# Mutating a minibinder against a Leotiomyceta AB hydrolase-1 domain-containing protein

Target: MSNLPTVILVHGAWHTPPNYKSYADALQMQGFKMHCPHLPTCSGASSPTASLLNDVADVQEVVKSAVEAGERVLMIMHSYGGAVGTGAAEGLSFSERKAAGLSGGVIHLLYLCAYILAPGSTIWGIVQEAGFDKLWDQYIDTAPDGSTALKDPGLGFFSGSADQAVIDRALQTLVCFPSSVFHEKTTGSAWKTVPTTYTSALKDYSVPKTYQNIMLAKVLRDQGAEVKVEEYDADHSLFITRQNDMVHTALRAAADERNVI

Starting binder: VRVDVPRGGDDGDDDDDDDERTADALATEDMVENVLRFLAFIFPVFRRRNEDDDDDDEEEELLELLLEVLEDAEDRVR

Structure prediction before any mutation:
């Protein structure tokens, strides 16, 4: 078996695993064993009722299964997936498990322009701190049953930098997402102790650079956290539009000298 | 691409005070520019949805809202 860790890829809001197939295939070609669990909040069901904690629990089950089998895990988290994956990794780091006499564990966290939050925080709290809560309804549609979608997902996810054929293919596998999740409190603080890489996307209009800077500033104030920031002149869909760079980022994260192995 | 420690950070500086100042700088770094970039995205989304609607009142309300957001961002960097 390769000496690469198992990747658990945590997708973003409105997305489904098929949106990441090309990226996952490229990672698998490098030798990564790949998991991309389908989050309950993005099931495609009408009138969605799943919660952030439902997503965390499902991803945590996948992480537990891998680490209990003795595997090293690289968490790759995109967008909303950062809020899910941070919670799902809690208590499952390689260093914690090794200290307990166990094999396997999460060795690195890779955030792809994702939410990186302290426990008890909400996504809405970041939106409010940025002052963008006043603009929410200008770019998000919220149905009476609480399901949401971007008003213009082509522009919001690709920032005008992708061919229409690429955009159209991505749109085919998008689903609605429950509004309530943006107001739910996150769990876990794995980034405080697990080596972390944050890939910042300058032209992101779904997790804007303003949010990314606010969140990274909060993380940097934590004296124990070691977050390596890699910046790209990229849109929200950098796993598509900068796929080779994101494969190289994953390889760097897997080989990071900070990793406890 | 540049692969770095956090922006405004200095390699080899172990002083916690420097880390706090770097965090404060990052929180406000390019804030007005980043806000303007996002507002430039919002306006086309609004215009696309109202392409066949010449309601000047709705556009004026949006522009007032965008200005409020920009002013708040400018106040935060002061």
């Amino acid at each position: 078996m390769s000496n690469l860790p198992t990747v658990i890829l945590v997708h973003g809001a409105w997305h489904t695993p098929p949106n990441y197939k090309s990226y996952a295939d490229a990672l698998q070609m490098q030798g990564f064993k790949m998991h991309c669990p389908h989050l309950p909040t993005c099931s495609g069901a009408s009138s969605p009722t799943a919660s952030l904690l439902n997503d965390v629990a499902d991803v945590q089950e996948v992480v537990k299964s891998a680490v209990e089998a003795g595997e090293r895990v690289l968490m790759i988290m995109h967008s909303y997936g950062g809020a899910v994956g941070t919670g799902a990794a809690e208590g499952l780091s390689f260093s914690e498990r090794k200290a307990a006499g166990l094999s396997g564990g999460v060795i690195h966290l890779l955030y792809l322009c994702a939410y990186i939050l302290a426990p008890g925080s909400t996504i809405w709290g970041i939106v409010q701190e940025a002052g963008f809560d006043k603009l929410w309804d200008q770019y998000i549609d919220t149905a009476p049953d609480g399901s949401t979608a971007l008003k213009d997902p082509g522009l919001g996810f690709f920032s005008g930098s992708a061919d229409q054929a690429v955009i159209d293919r991505a749109l085919q596998t998008l689903v609605c997402f429950p509004s309530s999740v943006f107001h739910e409190k996150t769990t876990g603080s794995a980034w405080k102790t697990v080596p972390t890489t944050y890939t910042s996307a300058l032209k992101d209009y779904s997790v804007p650079k303003t949010y990314q800077n606010i969140m990274l500033a909060k993380v940097l104030r934590d004296q124990g956290a070691e977050v390596k920031v890699e910046e790209y002149d990229a849109d929200h869909s950098l796993f598509i539009t900068r796929q080779n760079d994101m494969v190289h980022t994953a390889l760097r994260a897997a080989a990071d000298e900070r990793n406890v192995i | 691409v540049r692969v770095d420690v956090p922006r405004g950070g200095d390699d080899g500086d172990d002083d916690d005070d420097d880390d706090e100042r770097t965090a404060d700088a990052l929180a406000t770094e390019d804030m007005v520019e980043n806000v303007l970039r996002f507002l430039a995205f919002i306006f086309p989304v609004f215009r696309r949805r109202n392409e066949d609607d010449d309601d000047d009142d709705e556009e004026e309300e949006l522009l007032e809202l965008l200005l409020e957001v920009l002013e708040d961002a400018e106040d935060r960097v002061r």

All structures and binding outcomes here are predictions drawn from modeled interfaces, not measurements.

## Helix 2 and helix 1

The first variant was F38E+F41L, in binder helix 2. F38 sat against target F132, L135, Y139, Y205 and P208, and F41 against target Y139, L155, G156 and Y205. It seems this variant bound far less strongly in the model than the starting template, and no reliable pose emerged. Putting a charge into a greasy patch while shrinking the neighboring ring was probably too costly.

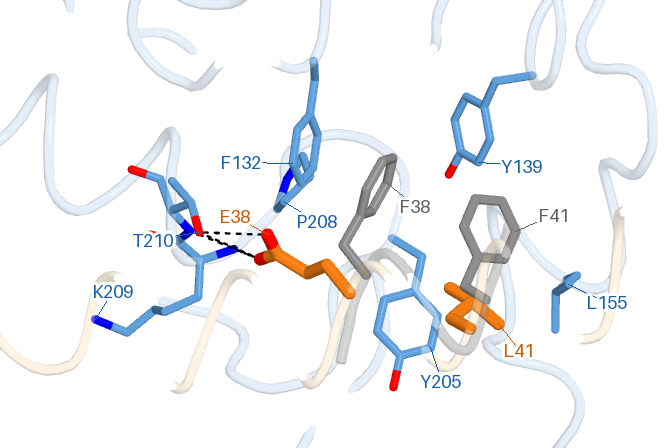
F38E+F41L near target F132, Y139, L155 and Y205, with old side chains gray, new ones orange and target residues blue. These views use one predicted model apiece and draw its polar contacts as dashes; only those that persist from model to model count as bonds in the text.

Next came A23P+L26Q+R76K. In helix 1, A23 touched target A217 and R221, and L26 touched target N213 and L216; R76, in helix 3, hydrogen-bonded to the target's E129 backbone. Upon these mutations, the predicted complex formed far less readily, with no dependable pose. Losing leucine's nonpolar packing was a plausible cause, though it was not isolated.

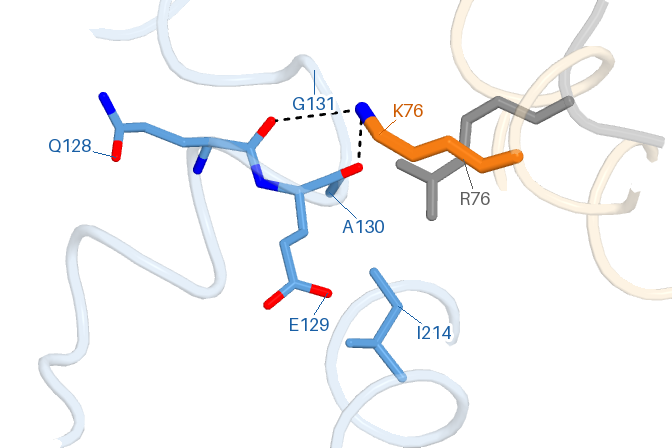
R76K beside target E129, A130 and G131.

A27E+F46Y changed two marginal contacts: A27 grazed target N213 and A217, and F46, in helix 2, grazed target Q138. With these mutations, the complex was predicted to form more readily, and this became the template. E27 packed on target A217 and made a salt bridge with target R221, while Y46 still only brushed the surface. The charge pair was an appealing explanation, but either mutation could have contributed.

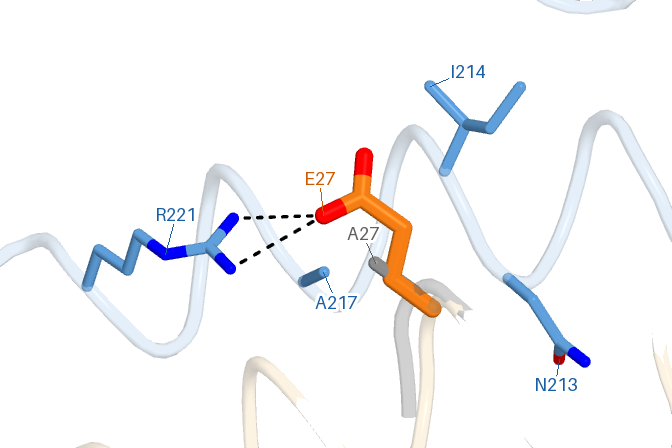
A27E with target N213, A217 and R221.

G8H+A23P paired a loop glycine lacking steady contacts with the alanine against target A217, L220 and R221. There was reason to expect neither stronger nor weaker binding, so the template stayed. H8 found no partner, and P23 kept all three contacts. Proline probably fit because it is compact and often tolerated near the start of a helix.

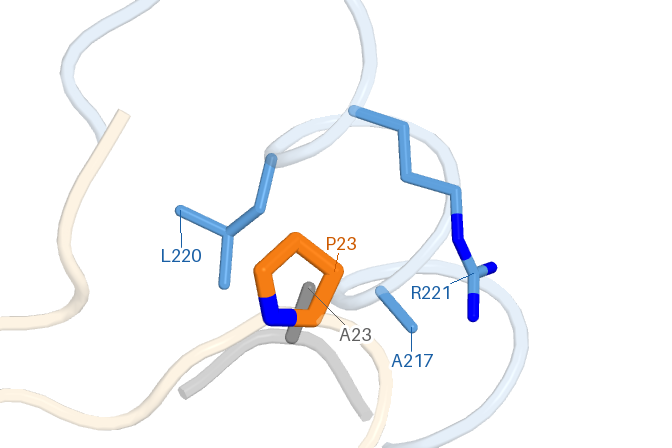
A23P against target A217, L220 and R221.

## The binder's loops and the edges of helix 2

In R2L+N34F, loop residue R2 had made backbone hydrogen bonds with target V227 and V229, and N34, in helix 2, had touched target K209. What the pair did, basically, was reduce predicted binding drastically, leaving no trustworthy pose. Leucine can make the same backbone bonds, so a bulky ring at a polar edge seemed the likelier problem, though both changed together.

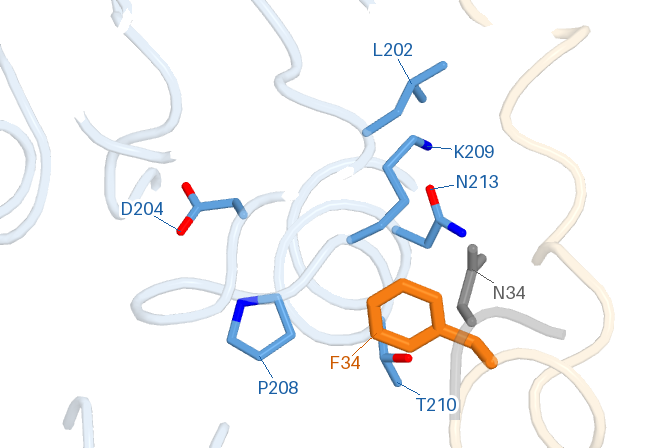
N34F near target P208, K209 and T210.

Then came G8H+R49Y+D56P. Neither G8 nor D56, in helix 3, had a steady contact; R49, in helix 2, formed a salt bridge with target D141 but lay near the like-charged target K151. The model suggested that this combination enhanced recognition, and it became the template. Y49 packed on target K151 and D152, while H8 and P56 made no lasting contacts. Relieved repulsion or altered binder shape might have helped, but no single mutation could be credited.

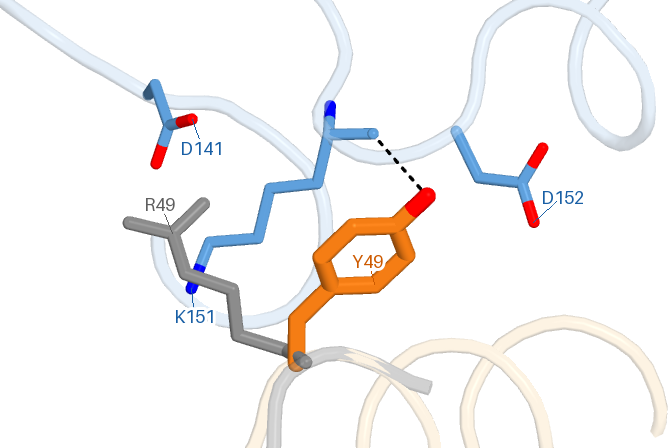
R49Y among target D141, K151 and D152.

A23P+Y49R+L65T changed the alanine against target A217 and R221, the tyrosine against target K151 and D152, and a helix 3 leucine against target K134 and L135. This variant seemed to bind about as strongly as the template in the model and was not kept. P23 added target L220, R49 touched only K151, and T65 only K134. Either these contacts mattered little, or gains and losses canceled.

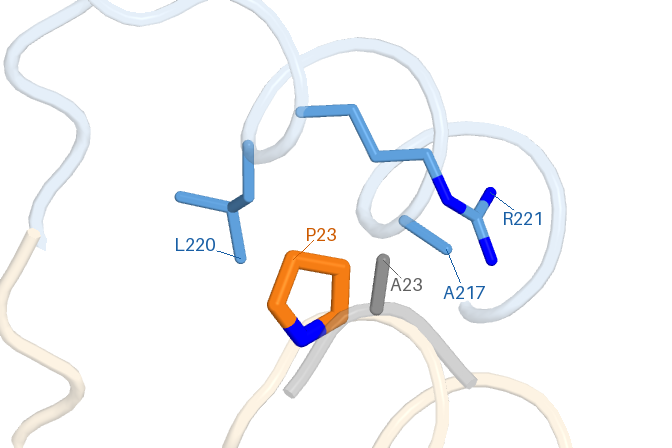
A23P beside target A217, L220 and R221.

A23P+Y46F+Y49R changed the same alanine and tyrosine along with Y46, which skimmed target Q138. Upon these mutations, the modeled complex formed less readily. P23 again added target L220, R49 sat near the positive target K151, and binder I42 lost target L135. Comparison with the previous variant pointed toward Y46F, but F46 skimmed Q138 just as tyrosine had, so its contacts offered no explanation.

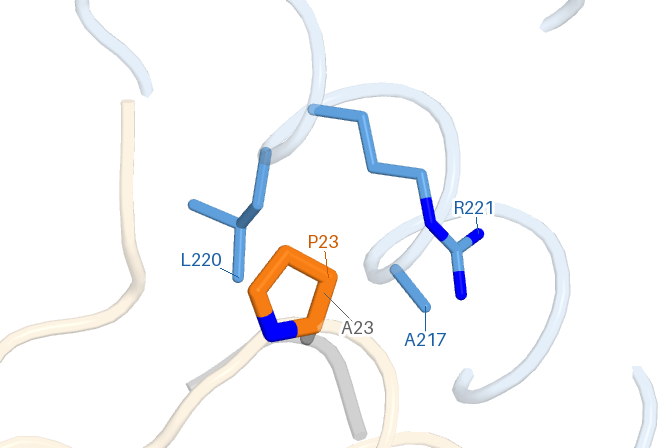
A23P and the target's A217, L220 and R221.

## Around target F132, L135 and L155

P44R+V69I replaced a helix 2 proline that scarcely reached target L155 and a helix 3 valine lying on target F132 and L135. With both in place, the complex was predicted to form more readily, making this the template. R44 packed on L155 and I69 kept valine's partners, although binder E68 and D72 lost their salt bridges to target K134. Removing proline may have steadied the helix, and isoleucine may have filled the nonpolar patch better; the two effects were not separated.

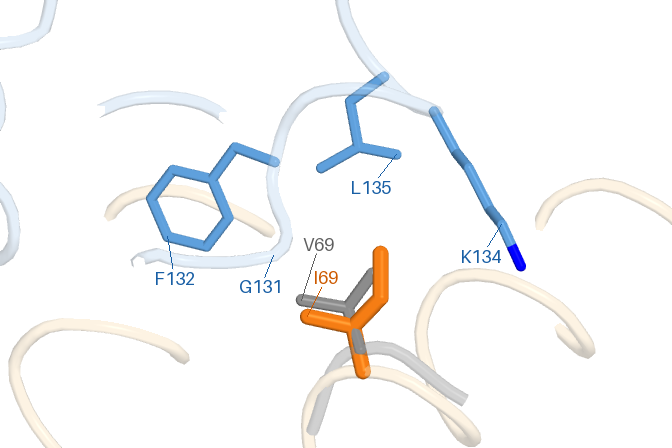
V69I against target F132, K134 and L135.

In A23P+Y49R+D55N, A23 had touched target A217, L220 and R221, Y49 had packed on target K151 and hydrogen-bonded to its backbone, and loop residue D55 had no steady partner. Binding was expected to be neither stronger nor weaker, and the template stood. P23 and R49 preserved those contacts, and N55 made none. R49 also bridged to target D141, perhaps offsetting repulsion from K151.

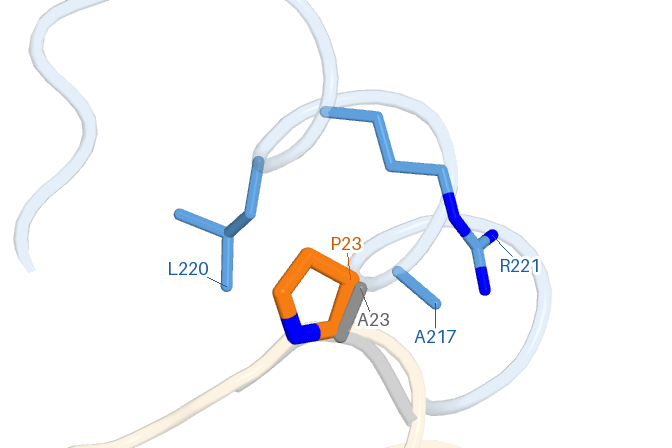
A23P facing target A217, L220 and R221.

D11P+I42V combined a loop position without steady contacts and a helix 2 isoleucine resting on target L135, Q138 and Y139. Basically, this left predicted binding as it was, and the template was unchanged. P11 made no contact, and V42 kept all three partners, suggesting that a slightly smaller branched side chain sufficed.

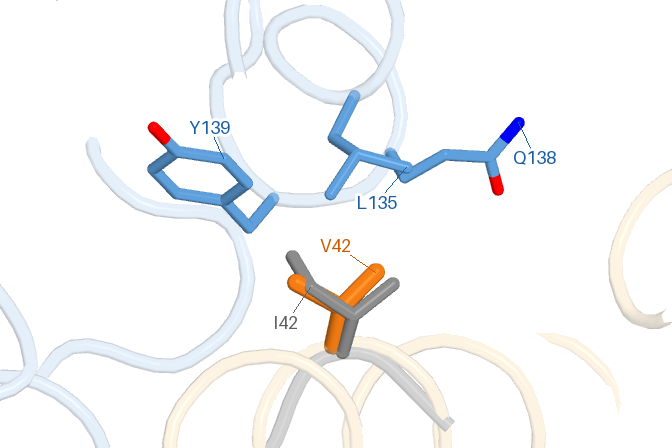
I42V against target L135, Q138 and Y139.

## The target's edge strand and binder helix 3

D4T+G12E+I42V added two loop mutations to the same valine swap; D4 had touched target K228, and G12 nothing consistently. The model suggested no effect on recognition, so none was kept. T4 made a backbone hydrogen bond with target V229, E12 stayed free and V42 held its contacts. The binder's N-terminal tail rearranged, apparently trading one set of contacts for a comparable one.

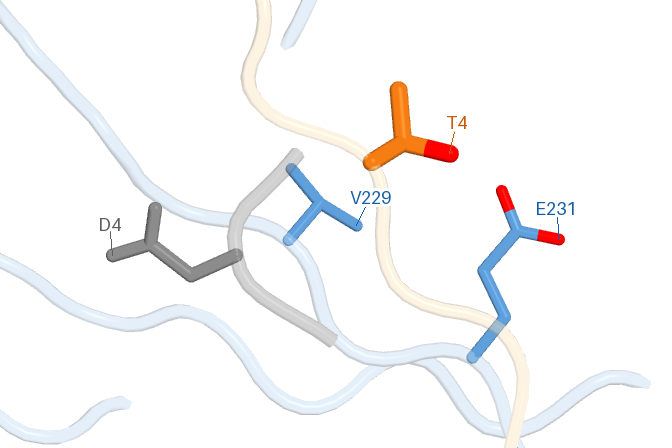
D4T near target V229 and E231, with the old binder overlaid on the new pose.

D54G+L65T changed a loop aspartate with no steady partner and the leucine on target K134 and L135. It seemed from the model to bind about as strongly as the template, which stayed. G54 made no contact and T65 again retained only K134, so reaching target L135 from here looked dispensable.

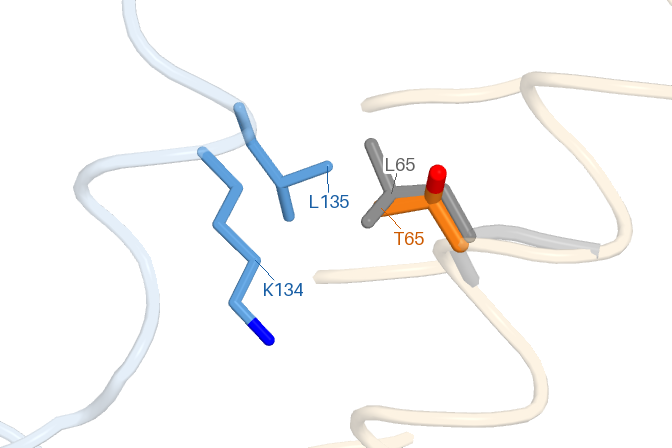
L65T beside target K134 and L135.

In V5F+R76Y, tail residue V5 had just grazed target E231, and R76 had hydrogen-bonded to the backbone of target E129 and A130. Upon mutation, the predicted complex formed as readily, leaving the template in place. F5 packed on target V229, while Y76 had no lasting contact. The arginine's bonds were either minor or compensated for.

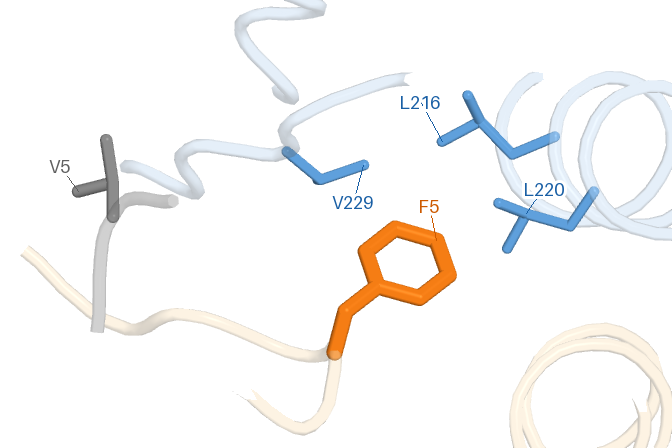
V5F near target L216, L220 and V229, with the old binder overlaid on the new pose.

## The face of helix 2

F38L+R76W changed that same arginine and the phenylalanine nestled among target F132, L135, Y139, Y205 and P208. With these mutations, the complex was predicted to form less readily. L38 reached only F132 and P208, and W76 had no steady partner. Since the previous variant tolerated losing R76, the likelier cause was that leucine could not span the pocket.

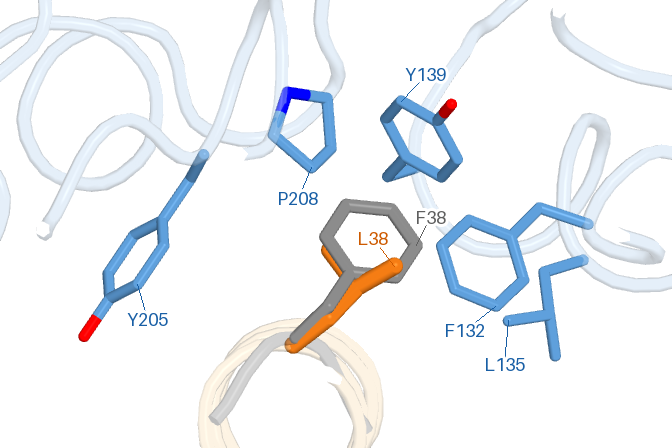
F38L among target F132, L135, Y139, Y205 and P208.

R7Q+R44Y replaced a loop arginine salt-bridged to target E231 and the arginine lying on target L155. There was reason to expect unchanged binding, and the template remained. Q7 lost the bridge, while Y44 still packed on L155. Position 44 apparently did not need a positive charge.

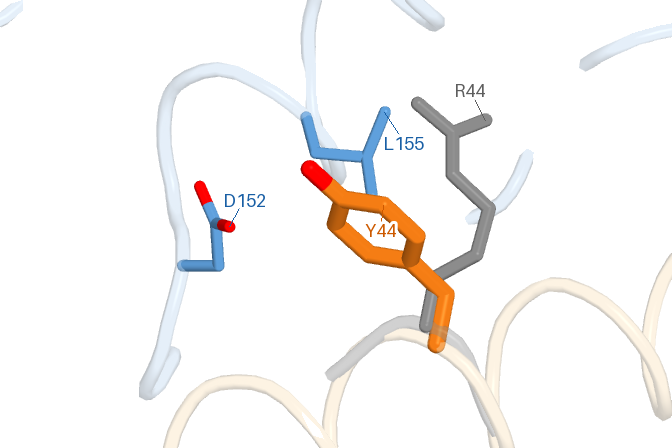
R44Y beside target D152 and L155.

In P6Y+I42V+Y49R, loop residue P6 had no steady contact, I42 had touched target L135, Q138 and Y139, and Y49 had engaged target K151. These mutations basically left predicted binding where it was and were not kept. Y6 packed on target K228 and E230 and made backbone hydrogen bonds with target V229 and E231. V42 lost target Y139, and R49 bridged to target D141. Extra strand contacts again brought no net gain, perhaps because ordering a flexible tail has a cost.

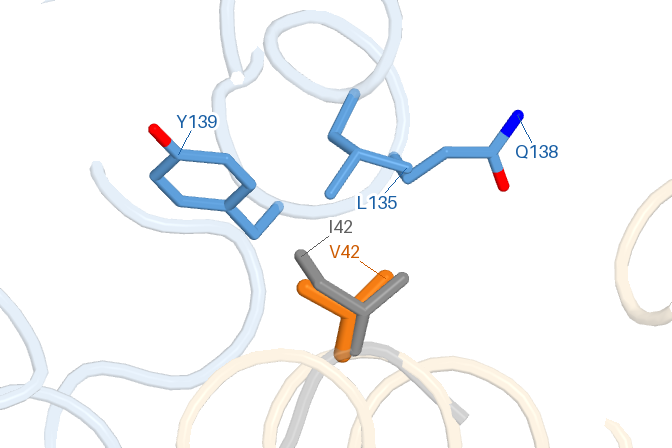
I42V near target L135, Q138 and Y139.

## What this target wants

The best design carried G8H+A27E+P44R+F46Y+R49Y+D56P+V69I. It was predicted to bind far better than the starting binder, with a confidently modeled interface.

Final binder: VRVDVPRHGDDGDDDDDDDERTADALETEDMVENVLRFLAFIFRVYRRYNEDDDDPDEEEELLELLLEILEDAEDRVR

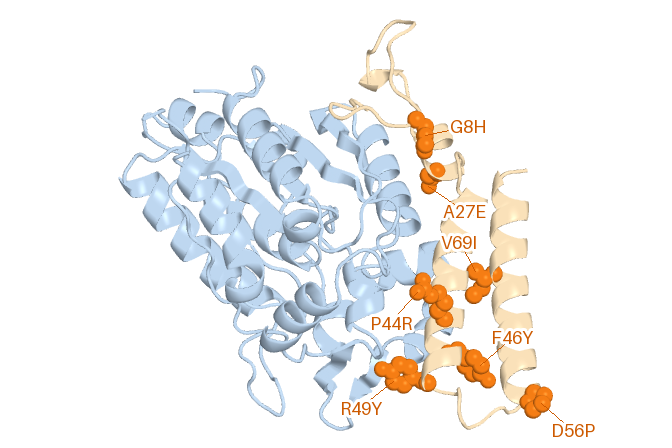
The final complex, with the target pale blue, the binder pale orange and side chains that differ from the start as orange spheres.

The predictions favored a hydrophobic center on binder helix 2: F38 spanning the pocket around target F132, Y139 and Y205, F41 beside it, and isoleucine or valine at 42. Binder I69 covered target F132 and L135, and either arginine or tyrosine at 44 suited target L155. Helix 1 did best with a compact residue at 23, leucine at 26, and acidic D24 and E27 facing target R221. Tyrosine at 46 looked worth keeping, for unclear reasons.

Binder positions 49, 65 and 76 and most loop positions tested appeared more forgiving. The predictions argued against shrinking or charging the aromatic pair at 38 and 41 and, more tentatively, against a polar residue at 26 or a bulky ring at 34. Because every variant combined mutations, these single-position preferences remain inferences.